# Mutating a minibinder against a DUF192 domain-containing protein

The target is a DUF192 domain-containing protein from an Elusimicrobiota bacterium.

Target sequence: MAGFRSGRFSTLKNISRSTVVAERAWLARTIFQRIRGLLFAKPLDRGEALVIPSLAPQVHTFFMNYPIDVIFLNRDNCVVALEKLEPWRISRLYSKAVCAVELTQGAVAASQTQVGDKIEGFGSN

Starting binder: DEEEKKEEIEETIVLLIEQIKKSIKYLKKPDDEDNKEKKRQVKSVLIKTIKALVIVLEELEELQ

Predicted structure:
Amino acid sequence: MAGFRSGRFSTLKNISRSTVVAERAWLARTIFQRIRGLLFAKPLDRGEALVIPSLAPQVHTFFMNYPIDVIFLNRDNCVVALEKLEPWRISRLYSKAVCAVELTQGAVAASQTQVGDKIEGFGSN
Amino acid sequence: DEEEKKEEIEETIVLLIEQIKKSIKYLKKPDDEDNKEKKRQVKSVLIKTIKALVIVLEELEELQ
Repeated sequence: MAGFRSGRFSTLKNISRSTVVAERAWLARTIFQRIRGLLFAKPLDRGEALVIPSLAPQVHTFFMNYPIDVIFLNRDNCVVALEKLEPWRISRLYSKAVCAVELTQGAVAASQTQVGDKIEGFGSN
Repeated sequence: DEEEKKEEIEETIVLLIEQIKKSIKYLKKPDDEDNKEKKRQVKSVLIKTIKALVIVLEELEELQ
């Protein structure tokens, strides 16, 4: 671990596939940041992610004109659901999910992420 | 610190109010076959937005 710096973001990895999910992932720490993340999809650049801890999270894309990818994680950081959320949609509700990860379109496919995979990077181990 | 938290709360309130306004504007549109499902979903988003606003307002009150 020598040579790594702590900072505002971290790299989000799919350790089941040995792939990178996002090179720059931010954690929504305050309840206000979580509210903003779930209710207001922020524009992200390629390689970016917003990690939103929230019980049974739902993400919506109302008033948007581009799709996003969303990964839903349980408390073991395992993928319970994946959605490509088209504009003007609200995601399904996943009662076992305790975190939603918002990503740019295509990030799930590029990382080969599947349901059941384990994700690390923010708040893991 | 307390000033920064208060500003973050106030900014969040503004965003929530704007989304409430947009949601209401959409719901005021006349019903048709193409927008019925979207209006139902916007109602769900509106409810969640109002609940979030209550939480944020309670946080602001506790700072005073």

All structures and binding changes here are computed predictions, not laboratory measurements.

## Step 1: L16I

L16I moves a side-chain branch closer to the backbone in the binder's first helix. The starting design, our baseline, has no reliable placement on the target, so L16 has no known partners. After L16I, the binder is predicted to bind as before. I16 has no assignable contacts either, and the baseline stays.

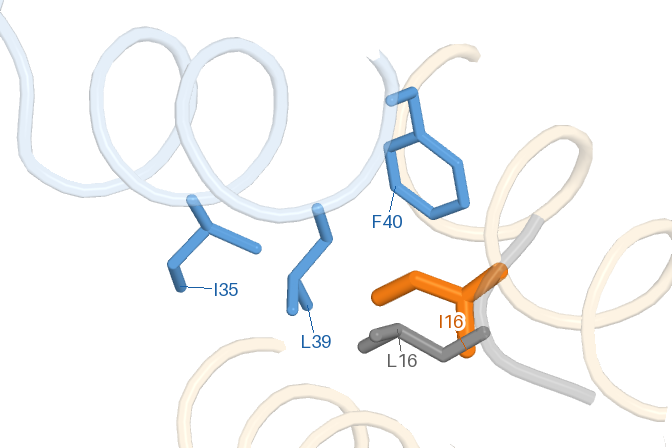
L16I near target I35, L39 and F40, with the old side chain in gray, the new one in orange and target residues in blue. These views use one predicted model apiece and draw its polar contacts as dashes; the discussion ignores those that don't recur across predictions.

## Step 2: K5R and T12V

In helix 1, K5R keeps a positive charge and T12V replaces a hydroxyl with a methyl. Neither original residue has defined contacts. The prediction shows no real change from the baseline. The binder remains unplaced, and both mutations are dropped.

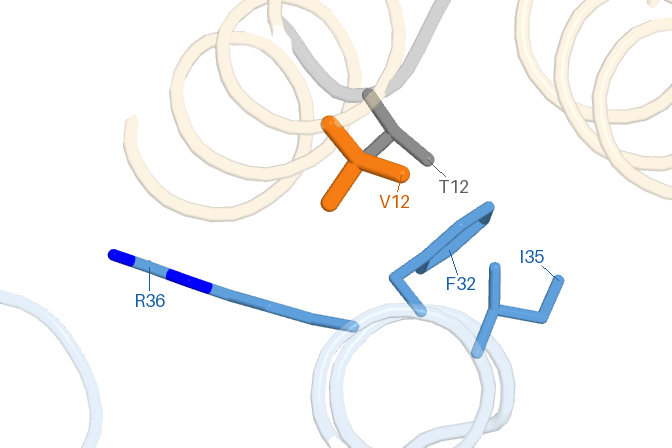
T12V with target F32, I35 and R36.

## Step 3: E8D and L15R

E8D shortens an acid and L15R puts a positive charge in place of a hydrocarbon, at helix 1 sites with unknown partners. Modelled with the target, the variant seems no different as a binder. Its position is still uncertain, and neither change is kept.

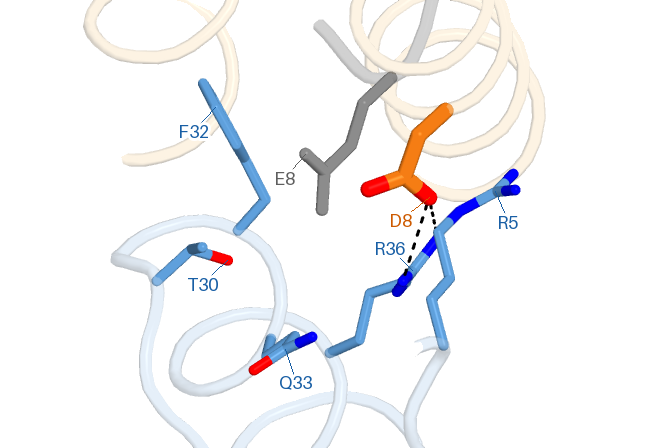
E8D with target T30, F32, Q33 and R36.

## Step 4: Q19H and K48E

Q19H brings a small polar ring into helix 1, while K48E reverses a charge in helix 2. What the old residues touch is unresolved. After both, the binder is expected to bind about as well as before. No trustworthy interface emerges, so the baseline stands.

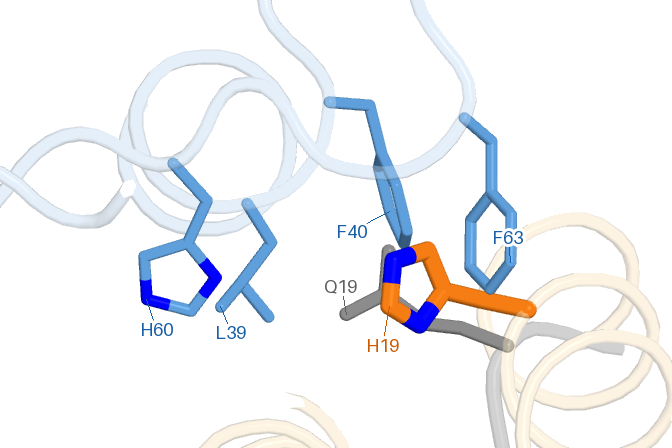
Q19H with target L39, F40, H60 and F63.

## Step 5: K38R

K38R exchanges a helix 2 lysine of undetermined contacts for arginine, whose charge is more spread out. Predicted binding is level with the baseline. This conservative swap leaves the docking unsettled and is set aside.

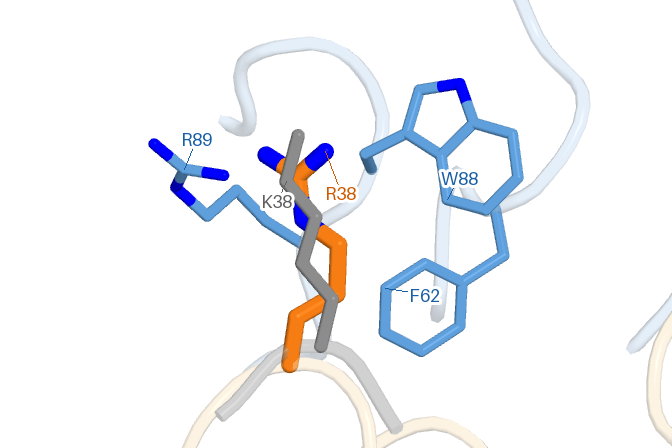
K38R with target F62, W88 and R89.

## Step 6: K48Q

K48Q neutralizes a helix 2 lysine that has no established partner. The modelled variant appears neither stronger nor weaker. Like the charge reversal tried here earlier, it yields no dependable placement and is not retained.

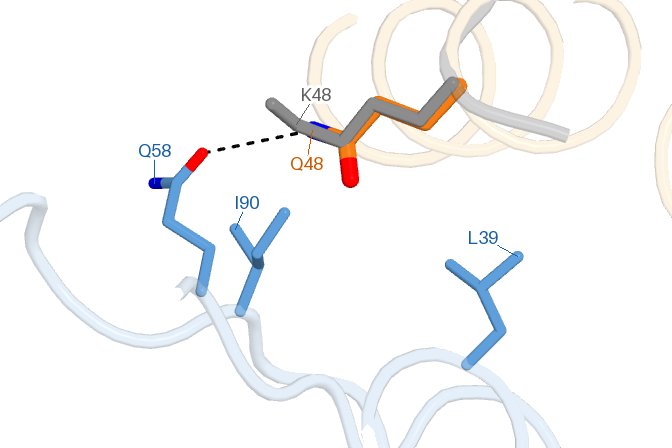
K48Q with target L39, Q58 and I90.

## Step 7: V42A and E59Y

In helix 2, V42A trims a hydrophobic side chain and E59Y replaces an acid with an aromatic ring. Neither old residue can be located against the target. With these mutations, binding is expected to stay much the same. The docking remains ambiguous, and the baseline holds.

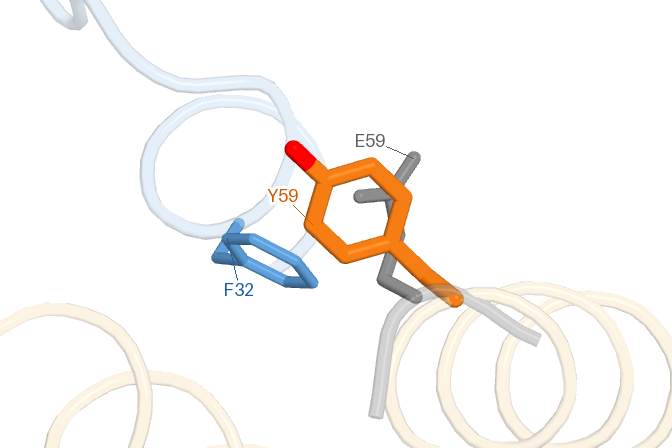
E59Y with target F32.

## Step 8: T12Y and A52N

T12Y adds a large ring to helix 1 and A52N adds an amide to helix 2, replacing small residues with no defined contacts. The prediction is a regression from the baseline. Neither design docks convincingly, so contacts cannot explain the loss or assign it to one mutation. Both are discarded.

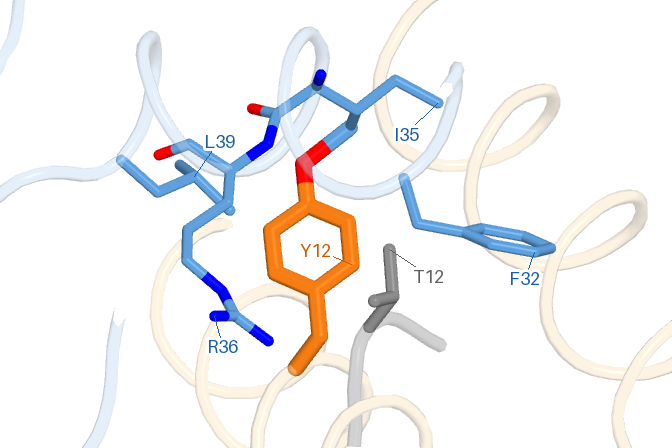
T12Y with target F32, I35, R36 and L39.

## Step 9: E11S

E11S replaces a helix 1 glutamate, its partners unknown, with a small neutral residue. In the model, the variant seems to bind much as the baseline does. Removing the charge does not settle the binder onto a site, and E11 stays.

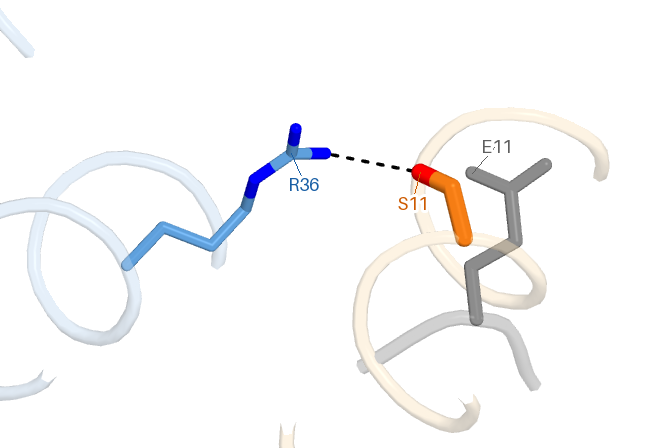
E11S with target R36.

## Step 10: E11D and A52L

E11D shortens the same acid, and A52L adds hydrophobic bulk to helix 2. Both sites lack assignable contacts. After the pair, the binder is predicted to bind as before. The new side chains find no reliable partners and are not carried forward.

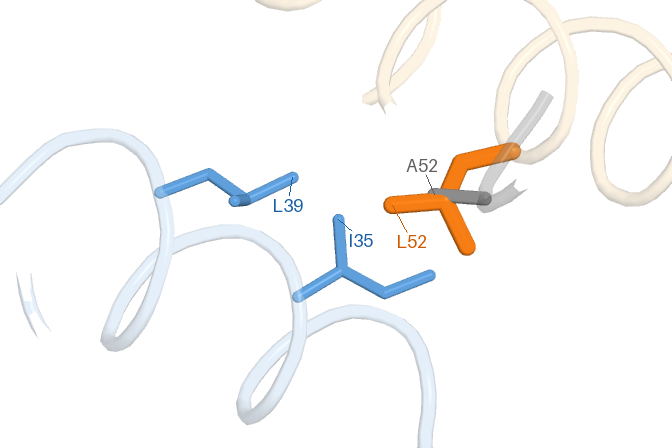
A52L with target I35 and L39.

## Step 11: L16Y and K22Y

L16Y and K22Y put two tyrosines on helix 1, where the old residues have no resolved contacts. Predicted binding falls below the baseline. With no credible complex, the cause is unclear, though added aromatic surface is evidently not enough in itself. The pair is rejected.

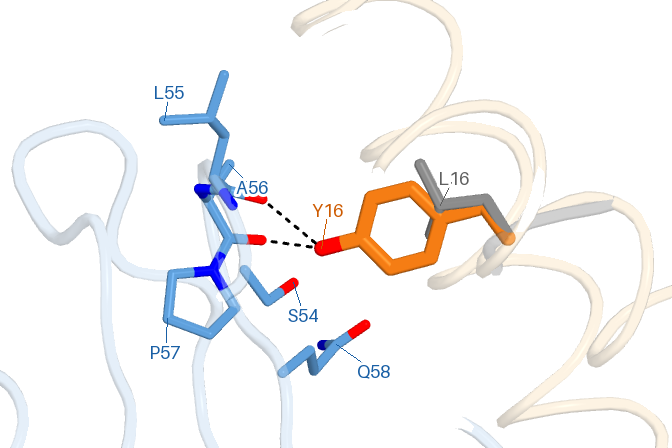
L16Y with target S54, L55, A56, P57 and Q58, the old binder laid onto the new pose.

## Step 12: Q19F and I55F

Q19F and I55F place one phenylalanine on each helix, replacing an amide and a branched hydrocarbon with undefined contacts. Modelled in complex, the variant appears to be a much stronger binder, and it now takes a definite position.

Binder F19 lies against target F40, H60 and F63, while binder F55 rests on target I31 and I35. The rings plausibly anchor the helices at two separate spots, one aromatic and one aliphatic, burying surface that is poorly suited to water. Because they arrive together, their shares of the gain are unknown. Both enter the new baseline.

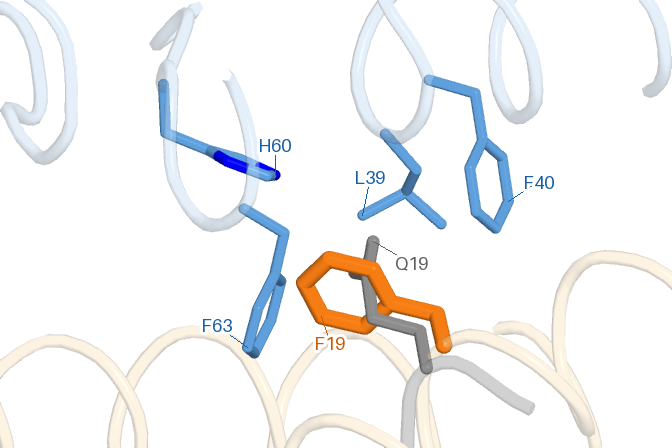
Q19F with target L39, F40, H60 and F63.

## Step 13: E8N

In helix 1, binder E8 hydrogen-bonds to target T30 and sits against T30 and F32. E8N makes it shorter and neutral. After E8N, the binder is predicted to bind more loosely.

N8 only grazes target R36, and its contacts with T30 and F32 are gone. Asparagine may lack the reach to do glutamate's job, although the lost charge could also matter. The earlier E8D cannot separate these ideas, since it was made in an undocked design. E8 stays.

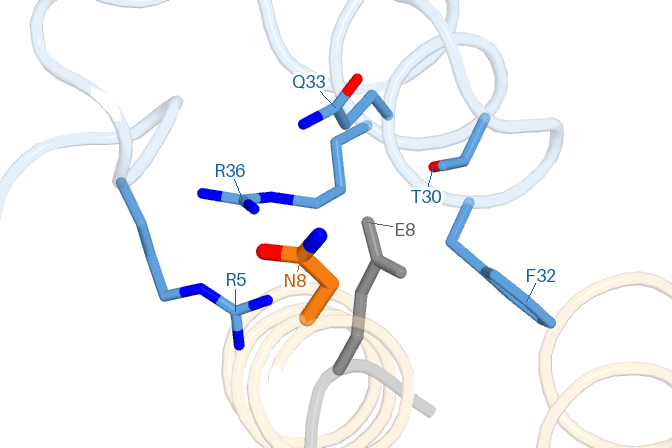
E8N with target T30, F32, Q33 and R36.

## Step 14: L15F

Binder L15, in helix 1, leans on target R36 and F40. L15F swaps it for a larger, rigid ring. The model marks this as a decline from the baseline.

F15 keeps R36 but loses F40. Elsewhere, binder T12 gains contact with target F32, while binder Q41 parts from target I90. The ring may fit poorly here and shift the binder, even with a target aromatic close by. The mutation is dropped.

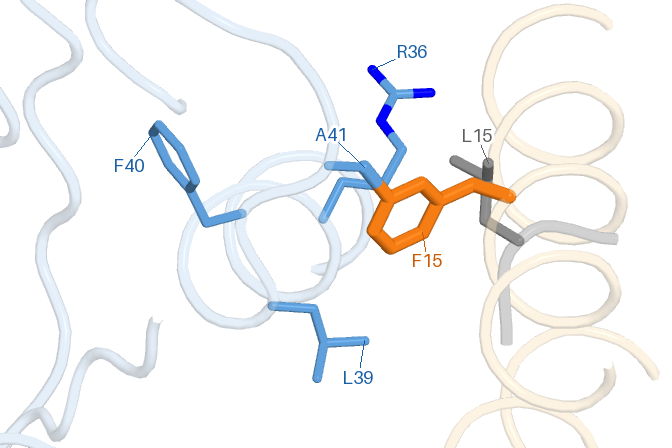
L15F with target R36, L39, F40 and A41.

## Step 15: A52D

Binder A52, in helix 2, touches target I35. A52D puts a short acid beside this hydrophobic residue. The modelled variant is seemingly a far stronger binder.

D52 still touches I35 and gains no charged partner, so its own contacts do not explain the result. The changes lie elsewhere: binder T12 now meets target I35, L16 meets L39, and E18 meets F40. Meanwhile, binder E11 loses a salt bridge to target R36, and binder K48 loses a hydrogen bond to target Q58. The binder may have reseated, trading polar links for closer packing along helix 1. A52D joins the baseline.

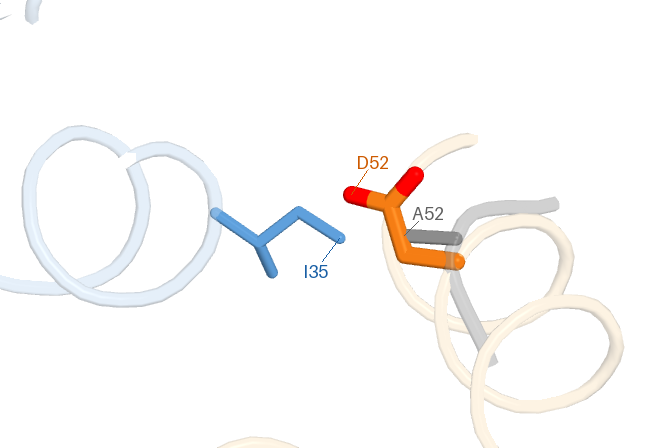
A52D with target I35.

## Step 16: V14K and L15D

Binder V14 has no consistent target contact, while its helix 1 neighbor L15 now touches target M1, R36 and F40. V14K and L15D make them basic and acidic, respectively. After the pair, the binder is predicted to bind tighter.

D15 forms salt bridges with target R36 and K42 and keeps F40, whereas K14 makes no lasting contact. Binder E8 and T12 give up hydrogen bonds to R36 (E8's involved the backbone), and T12 leaves target I35. An acid plausibly suits two positive neighbors better than leucine or phenylalanine does, although a contribution from K14 cannot be excluded. Both mutations carry forward.

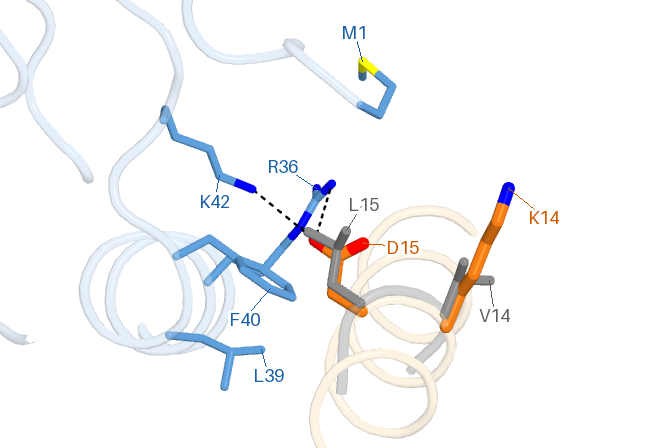
L15D and V14K with target M1, R36, L39, F40 and K42.

## Step 17: K5H and E59D

Binder K5 in helix 1 and E59 in helix 2 both lie against target F32. K5H and E59D shorten their reach. The prediction is a step down from the baseline.

H5 and D59 both still touch F32, but binder F55 loses target I35. The longer, flexible originals may cover F32 while letting F55 sit properly. The loss cannot be pinned on either mutation, and neither is kept.

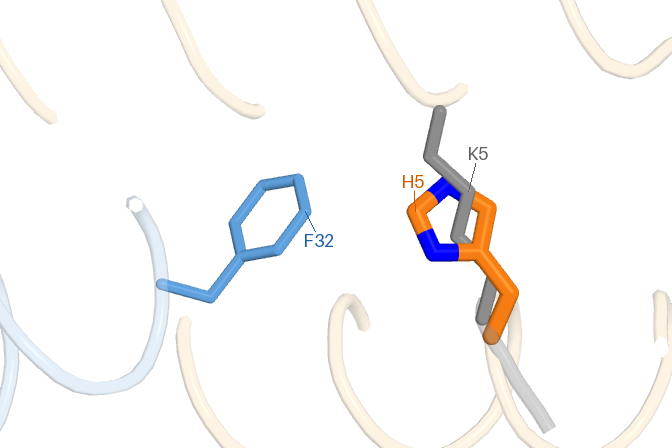
K5H with target F32.

## Step 18: D15L and F19Q

Binder D15 pairs with target R36 and K42 and touches F40, while binder F19 nestles among target L39, F40, H60 and F63. D15L and F19Q restore the starting residues at both helix 1 sites. Modelled with the target, the variant appears to be a much weaker binder.

L15 touches only R36, with no salt bridges, and Q19 retains only L39 and F63. Binder Y26 also loses target F63. Binder E8 and T12 regain their hydrogen bonds to R36, and T12 returns to I35, but this apparently cannot make up for losing charge pairing and aromatic packing together. The baseline keeps D15 and F19.

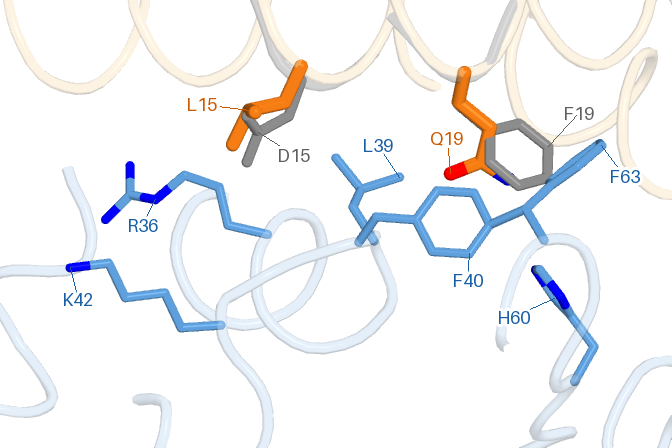
F19Q and D15L with target R36, L39, F40, K42, H60 and F63.

## The final design

The best design is the one from step 16, carrying V14K, L15D, Q19F, A52D and I55F. It is predicted to bind far better than the start, with a confidently modelled interface.

Final binder: DEEEKKEEIEETIKDLIEFIKKSIKYLKKPDDEDNKEKKRQVKSVLIKTIKDLVFVLEELEELQ

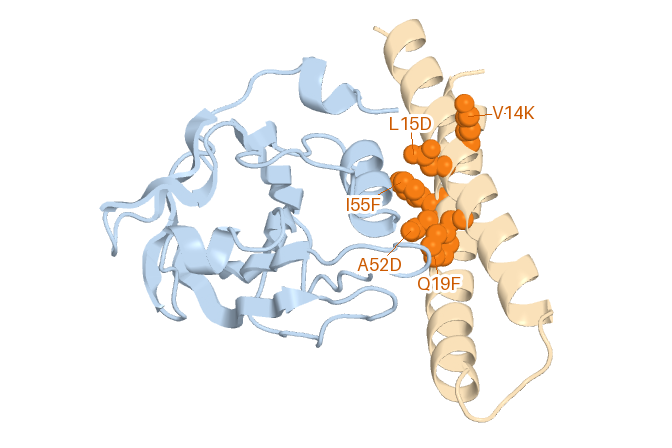
The whole final complex, with the target in pale blue, the binder in pale orange and side chains that differ from the start as orange spheres.

## What this target wants from a binder

The predictions favor phenylalanines at binder positions 19 and 55, supported as a pair. F19 fits among target L39, F40, H60 and F63, and F55 covers target I31 and I35. They also favor a short acid at 15, facing target R36 and K42, which was introduced alongside K14. Aspartate at 52 brings a large predicted gain on its own, though perhaps indirectly.

Around target F32, the models prefer long side chains: E8, which also hydrogen-bonds to target T30, and the K5 and E59 pair. Binder I9, T12 and V56 complete that patch. Further along, binder K22 and Y26 meet target F63, Y26 and K38 meet W88, and Q41, V42 and V45 meet F62, although their individual importance is unestablished. Binder K38 also sits near the like-charged target R89, a possible liability.

The predictions argue against asparagine at 8, phenylalanine at 15, shortening 5 and 59 together, and reverting 15 and 19 together. They favor matching each side chain to its local partners over simply adding hydrophobic bulk.